What does this target, a DUF6082 family protein from Streptomyces, offer a partner? It offers a helical surface with two characters: a greasy, aromatic-rich area, and a stretch crowded with acidic side chains. The binder is a 64-residue minibinder whose three helices cover both. Everything here is computed, not measured: a structure prediction model supplies the poses, and its interface score stands in for the effect of each substitution. Whether any of these designs binds in reality is unknown.

The target's sequence: MNISTSILLAGVTAAAVGAARIVQETRHQRQRNETVLAGHQIEWLSQVSANADLAEMWAPVGVEARAYQEYMTANRMFCQLSLRNRLGFVTERQLPFHASALMNVEACRRYWARFAAVREEEAIGDEVAEKFNAAMHIAFHAHDQTQSASASAAR
The binder's starting sequence: DEERRLLIRIAIRILRLLRELYRRADDDGKELLKRIFFALFEKFGRDDPDISFIFNNYYFKFFE

Computed backbone of the complex, before any changes:
Amino acid sequence: MNISTSILLAGVTAAAVGAARIVQETRHQRQRNETVLAGHQIEWLSQVSANADLAEMWAPVGVEARAYQEYMTANRMFCQLSLRNRLGFVTERQLPFHASALMNVEACRRYWARFAAVREEEAIGDEVAEKFNAAMHIAFHAHDQTQSASASAAR
Amino acid sequence: DEERRLLIRIAIRILRLLRELYRRADDDGKELLKRIFFALFEKFGRDDPDISFIFNNYYFKFFE
């Protein structure tokens, strides 16, 4: 059994111990709570992006605090667009334009290249998130195609 | 590469469970779940950028 498996089993055990103290919340409040939690995530990412002490606290070994802040700034931009899309302020028809705008920012492209696999796993079972990620992948690949074509043409 | 995606998937599912439990917990349960979250981050997130990123994505507001 490797270290990563032991870690995850320990997490499951700790969660099971915690469950004994839980009072069940009604399920019709779930959607409102998910929107509130998304807002808390975005606020948290804003704090980490702007506060070097928090970035140092949360940055993993081998990632400098400034590099971590750059990733969290990009993460926030994707989370904000994802939330606007989920709430209907950015429609499915409007999403490709916004995705392309994100991919024009180099930090957002670096973030997507590094963490898209994590976001893909996160989206499993969530159709809205799956469609969002698909739009991001299309914009990411379209940017790569344009860069490759420009490089070839420049020769 | 498939092992990496499986690890990520398992981590996400554990953190989704913790978040679901957090939503449903009373105040004492919420405090316990915050402590479990940070203990898991300290134990497992420090050495792995993918795991660190996942913990950040499932953050509850613990710094006020």

How does the starting design sit there? Its helix 1 brings R5, R9 and R16 to the target's acidic E120, E121 and E122. Its helix 2 rests F37, F38 and F41 against the target's W58. Its helix 3 lies over the target's W44, M72, N75, Y111 and F115. This design is the first baseline.

Begin on helix 3 with S52N and N56V together: what do they do? The variant scores far above the baseline and replaces it. S52 hydrogen-bonds to the backbone of the target's W58 and touches P60; N52 keeps both contacts and adds a hydrogen bond to Y68. N56 hydrogen-bonds to W44 and Y68, whereas V56 lies against W44, W58 and M72. A greasy side chain plausibly suits that greasy trio, but the pair is tested together, so neither substitution can claim the gain.

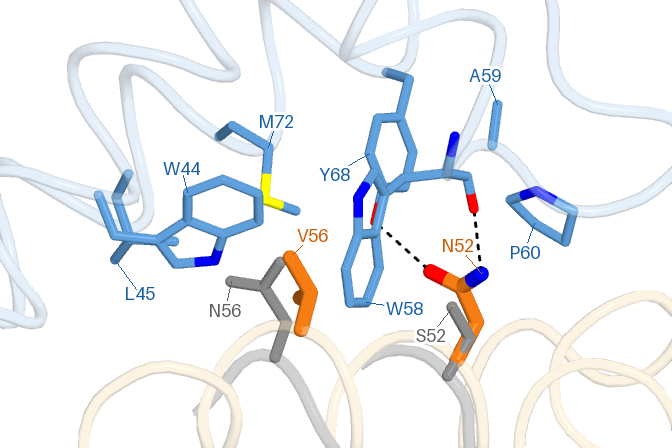
Close-up of S52N and N56V, old side chains gray and new ones orange, with the target's W44, L45, W58, A59, P60, Y68 and M72 in blue. The close-ups each come from a single predicted structure, whose polar contacts are dashed; the text follows the consensus of the predictions, so the two can differ.

Now take two arginines, R24 on helix 1 and R46 in a loop. What follows from R24K plus R46N? Computed binding goes down by a large margin, and the baseline stays. R24 rests on the target's I22, which K24 only grazes. R46 hydrogen-bonds to the backbone of M57, and N46 loses that bond while keeping a backbone-to-backbone one with V61. The shorter asparagine may simply not reach, though the two effects can't be separated.

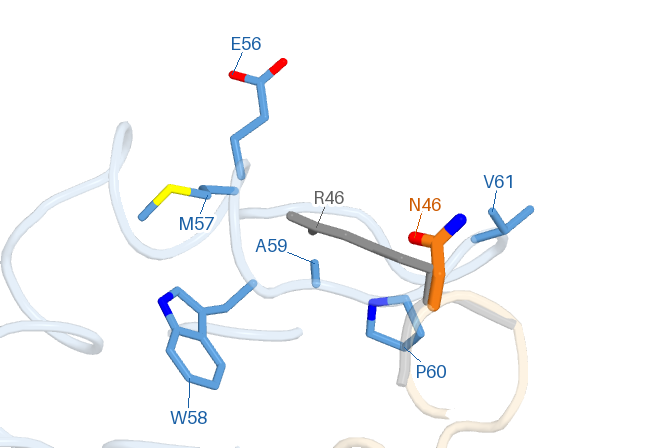
Close-up of R46N, with the target's E56, M57, W58, A59, P60 and V61.

What if the aromatic ring at helix 3's position 53 gives way to a flexible chain, F53M? This variant is superior by the score and becomes the baseline. F53 touches the target's N75, Y111, F115 and V118; M53 keeps Y111 and F115 and picks up M72. The slimmer side chain perhaps fits this pocket more easily. Elsewhere, the binder's R16 gains a salt bridge with E122.

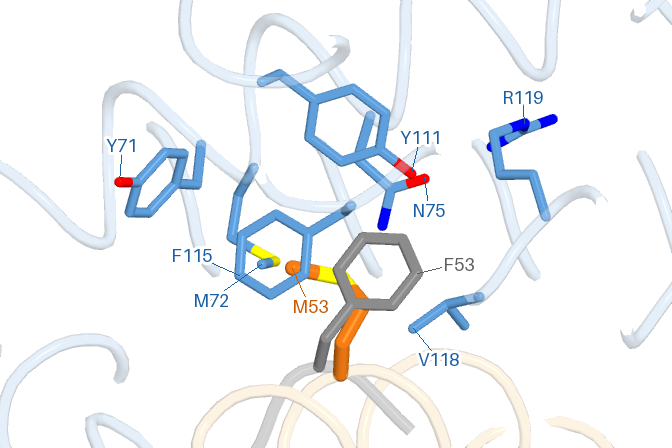
Close-up of F53M, with the target's Y71, M72, N75, Y111, F115, V118 and R119.

And if the ring returns, M53F, while helix 2 takes F44Y? The variant scores far below the baseline, which stands. F53 recovers N75 and V118 but loses M72, and R16's salt bridge with E122 disappears. F44 lies against the target's S6 and I7, while Y44 holds no lasting contact. Undoing the previous step should cost something by itself; the size of the drop hints that the added hydroxyl hurts too, but no variant isolates it.

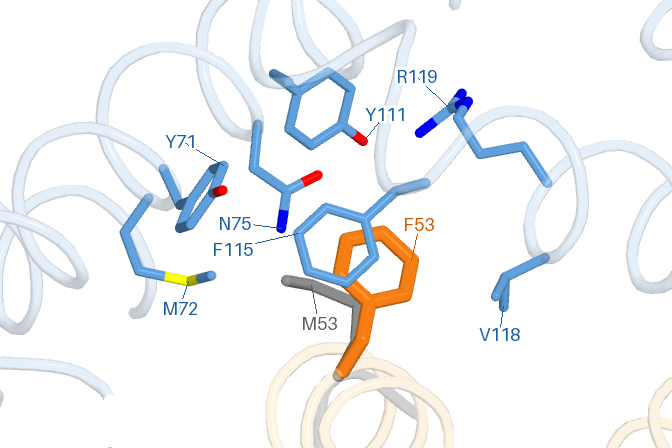
Close-up of M53F, with the target's Y71, M72, N75, Y111, F115, V118 and R119.

Position 8 on helix 1 sits over the target's V118 and E121. Would a larger ring, I8F, serve better there? It is inferior by the score, so the baseline remains. F8 keeps both neighbors and even adds A117, yet R16 again loses its salt bridge with E122. The bulk of the ring may disturb the fit around it.

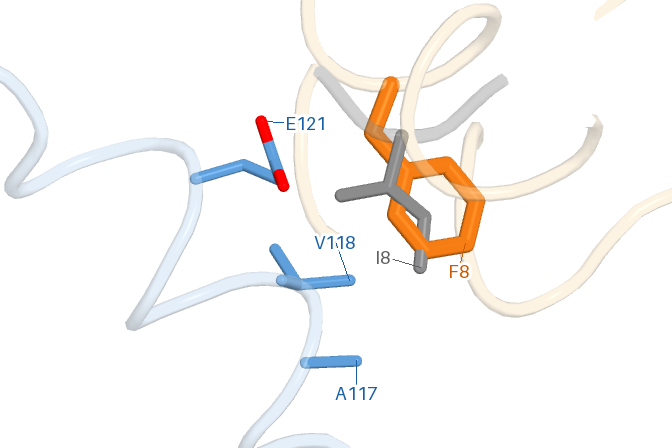
Close-up of I8F, with the target's A117, V118 and E121.

What about a still larger ring, I8W, joined by L18V on the same helix? Computed binding goes down here too, and the baseline is kept. W8 touches A117, V118 and E121, but R5 loses its contact with A117 and R16 its salt bridge with E122. L18 only brushes the target's A14, and V18 doesn't touch the target steadily. Excess bulk at position 8 is again a reasonable suspicion, not an isolated cause.

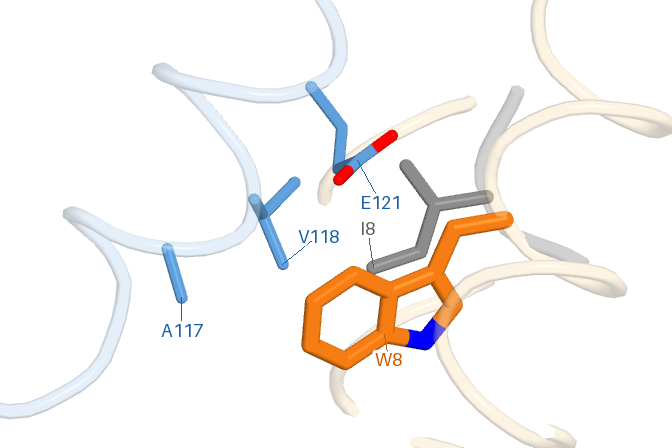
Close-up of I8W, with the target's A117, V118 and E121.

Suppose helix 2 loses a ring and helix 3 loses an amide: F37L with N52T? The variant scores far below the baseline, which holds. In the baseline, F37 rests on W58, while N52 hydrogen-bonds to W58's backbone and to Y68. In the variant, the model can't place either new residue with confidence, so there are no new contacts to interpret. Losing an aromatic partner for W58 may matter, but the blame can't be divided.

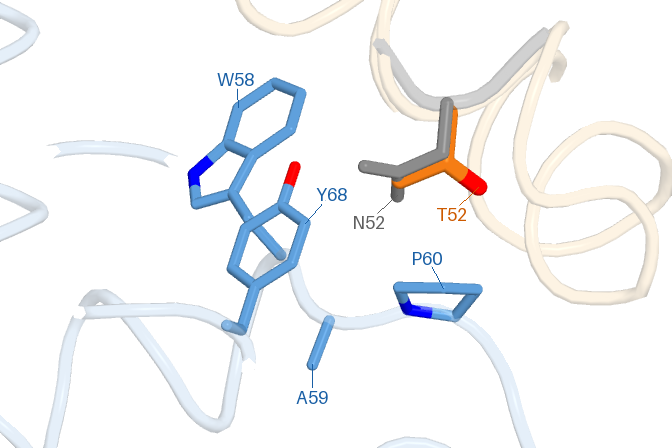
Close-up of N52T, with the target's W58, A59, P60 and Y68.

Can residues with no steady hold on the target matter? Try D48N in a loop and F63K near the binder's end. The variant scores above the baseline and takes its place. N48 still touches nothing steadily, and K63 just grazes W44 and Q47. Meanwhile R4 gains a hydrogen bond to the backbone of R114, and I8 reaches A117. Both substitutions make the binder more positive, which may suit an acidic target surface, but the contacts alone don't settle it.

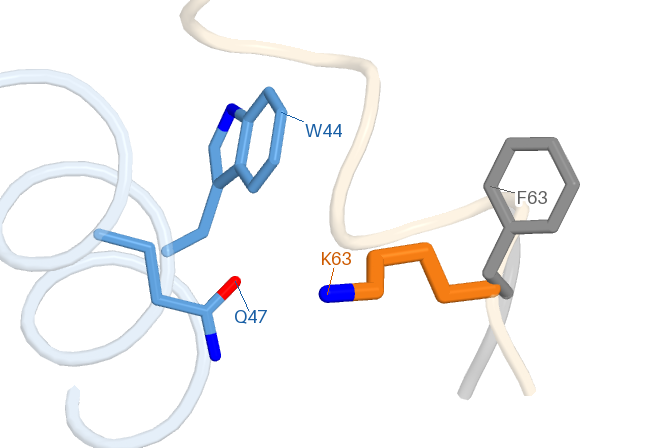
Close-up of F63K, with the target's W44 and Q47.

What becomes of R9Q on helix 1 and F37D on helix 2? Computed binding falls far below the baseline, which doesn't change. Q9 still hydrogen-bonds to E121 but gives up R9's salt bridge. D37 loses F37's contact with W58, and neighboring F38 lets go of W58 as well. An acidic side chain is a poor match for an aromatic face, though R9Q may share the cost.

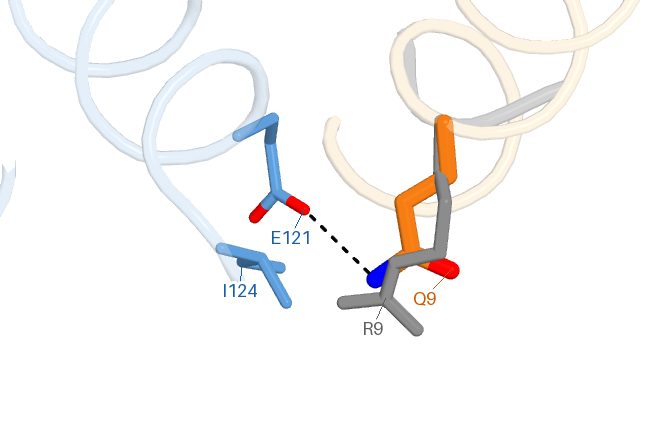
Close-up of R9Q, with the target's E121 and I124.

Should D50 on helix 3 keep its charge, or can a ring replace it, as in D50Y with E20Q? By the score, the variant is level with the baseline, which is retained. D50 forms a salt bridge with R114 and touches V118; Y50 gives up the salt bridge but lies against R114, F115 and V118. Broader packing may offset the lost charge pair. Position 20 has no steady target contact before or after.

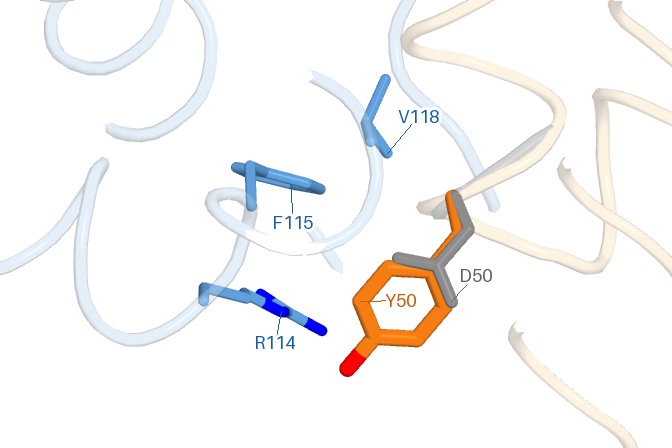
Close-up of D50Y, with the target's R114, F115 and V118.

Then how does D50M fare, paired with I8N? This variant is inferior by the score, and the baseline stays. M50 touches F115 and V118 without the salt bridge. N8 drops A117 and V118 and only skims E121, while R5 loses its packing on A117 and E121. A small polar side chain probably wastes the greasy contacts at position 8, but D50M could contribute.

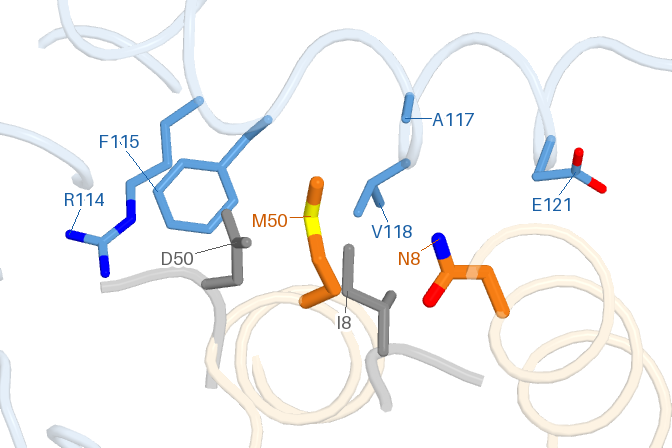
Close-up of I8N and D50M, with the target's R114, F115, A117, V118 and E121.

With acidic E121 so near, might a positive charge work at position 8, I8R alone? It scores below the baseline, which survives. R8 touches the same A117, V118 and E121 as I8 does. However, R5 loses its salt bridge with E120, and R4 its hydrogen bond to R114's backbone. Charge may sit poorly beside A117 and V118.

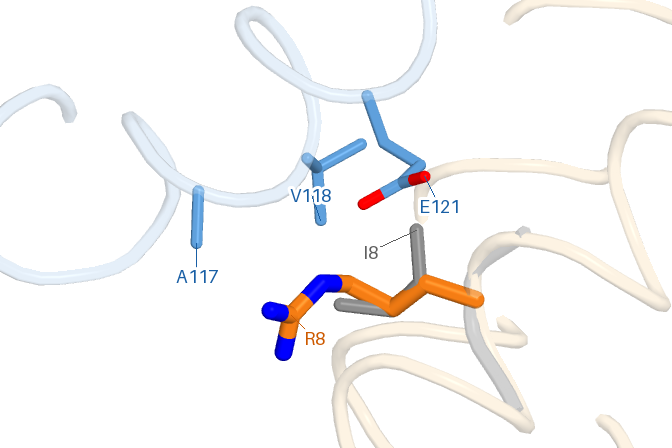
Close-up of I8R, the old binder laid onto the new pose, with the target's A117, V118 and E121.

At the start of helix 3, P49 rests on P60, R114 and F115. What does P49E change? Almost nothing: computed binding holds steady, and the baseline is kept. E49 trades P60 for V63 and adds a salt bridge with R114. The new charge pair perhaps just balances what the proline gave.

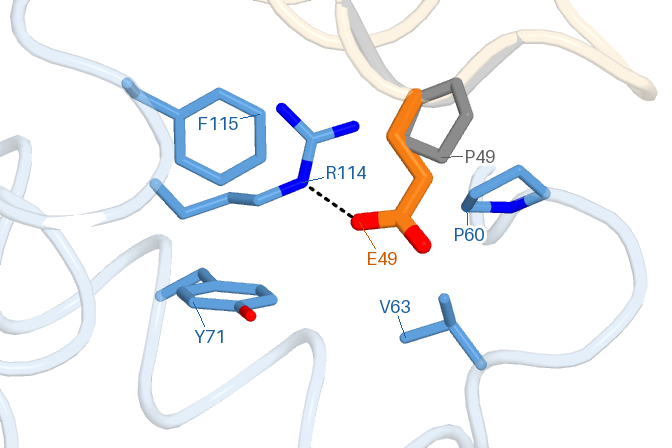
Close-up of P49E, with the target's P60, V63, Y71, R114 and F115.

Could helix 3 manage with smaller side chains, M53V and Y58H? The variant scores about even with the baseline, which remains. V53 keeps F115 but loses M72 and Y111. H58 retains Y58's hydrogen bond to E122 without its packing there. R46 gains a hydrogen bond to A59's backbone, which may help compensate.

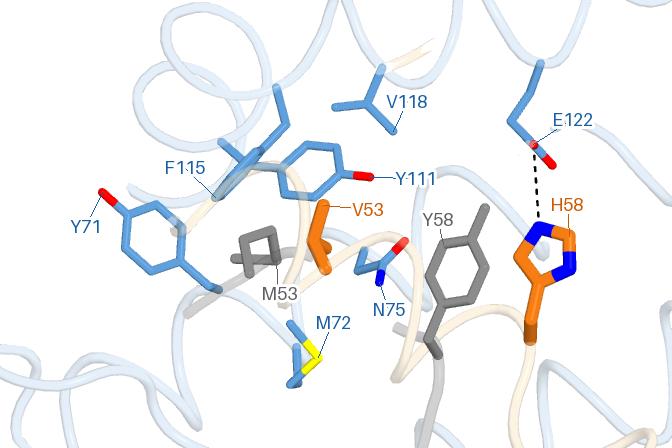
Close-up of M53V and Y58H, with the target's Y71, M72, N75, Y111, F115, V118 and E122.

Does I8R behave differently with I12V one helical turn along? Computed binding goes down, and the baseline stands. V12 touches E121 and E122 just as I12 does, while R4 and R5 suffer the same losses as with I8R alone. The charge at position 8 is the likelier cause; I12V, at least, brings no rescue.

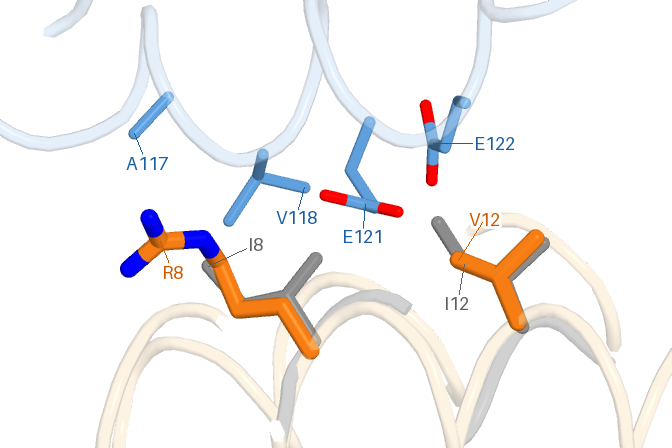
Close-up of I8R and I12V, with the target's A117, V118, E121 and E122.

Finally, F41 on helix 2 lies against W58. What does one added hydroxyl, F41Y, bring? The variant is inferior by the score, so the baseline keeps its place. Y41 still rests on W58 and even gains hydrogen bonds to the backbones of M57 and W58, while P49 loses R114. The contacts don't explain the drop; a polar group in greasy surroundings may carry a cost they don't show.

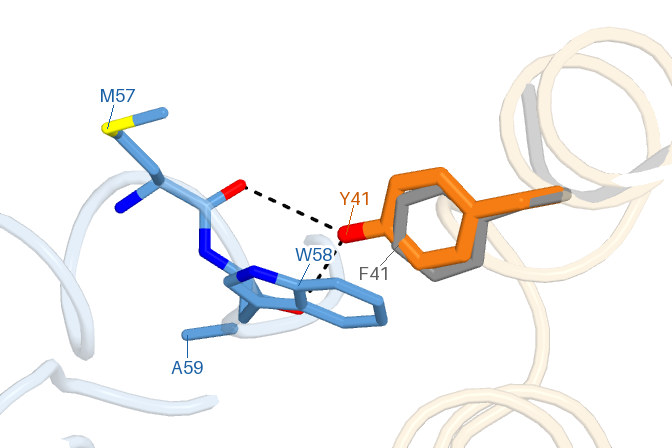
Close-up of F41Y, the old binder laid onto the new pose, with the target's M57, W58 and A59.

Which design stands at the end? It is the one carrying S52N, N56V, F53M, D48N and F63K, and it scores far above the starting design.

The best design's sequence: DEERRLLIRIAIRILRLLRELYRRADDDGKELLKRIFFALFEKFGRDNPDINMIFVNYYFKFKE

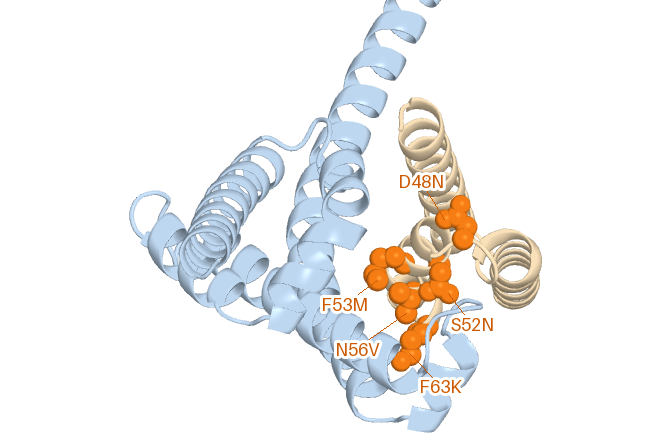
The whole final complex, target pale blue and binder pale orange, with the side chains that differ from the start as orange spheres.

So what does this target want from a binder? The predictions favor plain phenylalanine on helix 2 facing W58: F41Y alone lowers the score, and both variants that replace F37 fall far, though each carries a second substitution. On helix 3, they favor asparagine at 52 and valine at 56 as a pair, beside W58, Y68, W44 and M72. At 53, a slim greasy side chain does better than phenylalanine: methionine gains, and valine holds level alongside Y58H. Positions 49 and 50 look more forgiving, since P49E and the D50Y pair change little.

On helix 1, position 8 wants a mid-sized greasy side chain. Phenylalanine and arginine each score lower alone, and tryptophan and asparagine do so in company. Around it, R5, R9 and R16 answer the acidic E120, E121 and E122; keeping those positive charges is sensible, although only R9 is tested, and never alone. R46 also looks worth keeping, with the same caution. What to avoid, then, is bulk or charge at position 8, acid against W58, and added polarity on the greasy face of helix 2.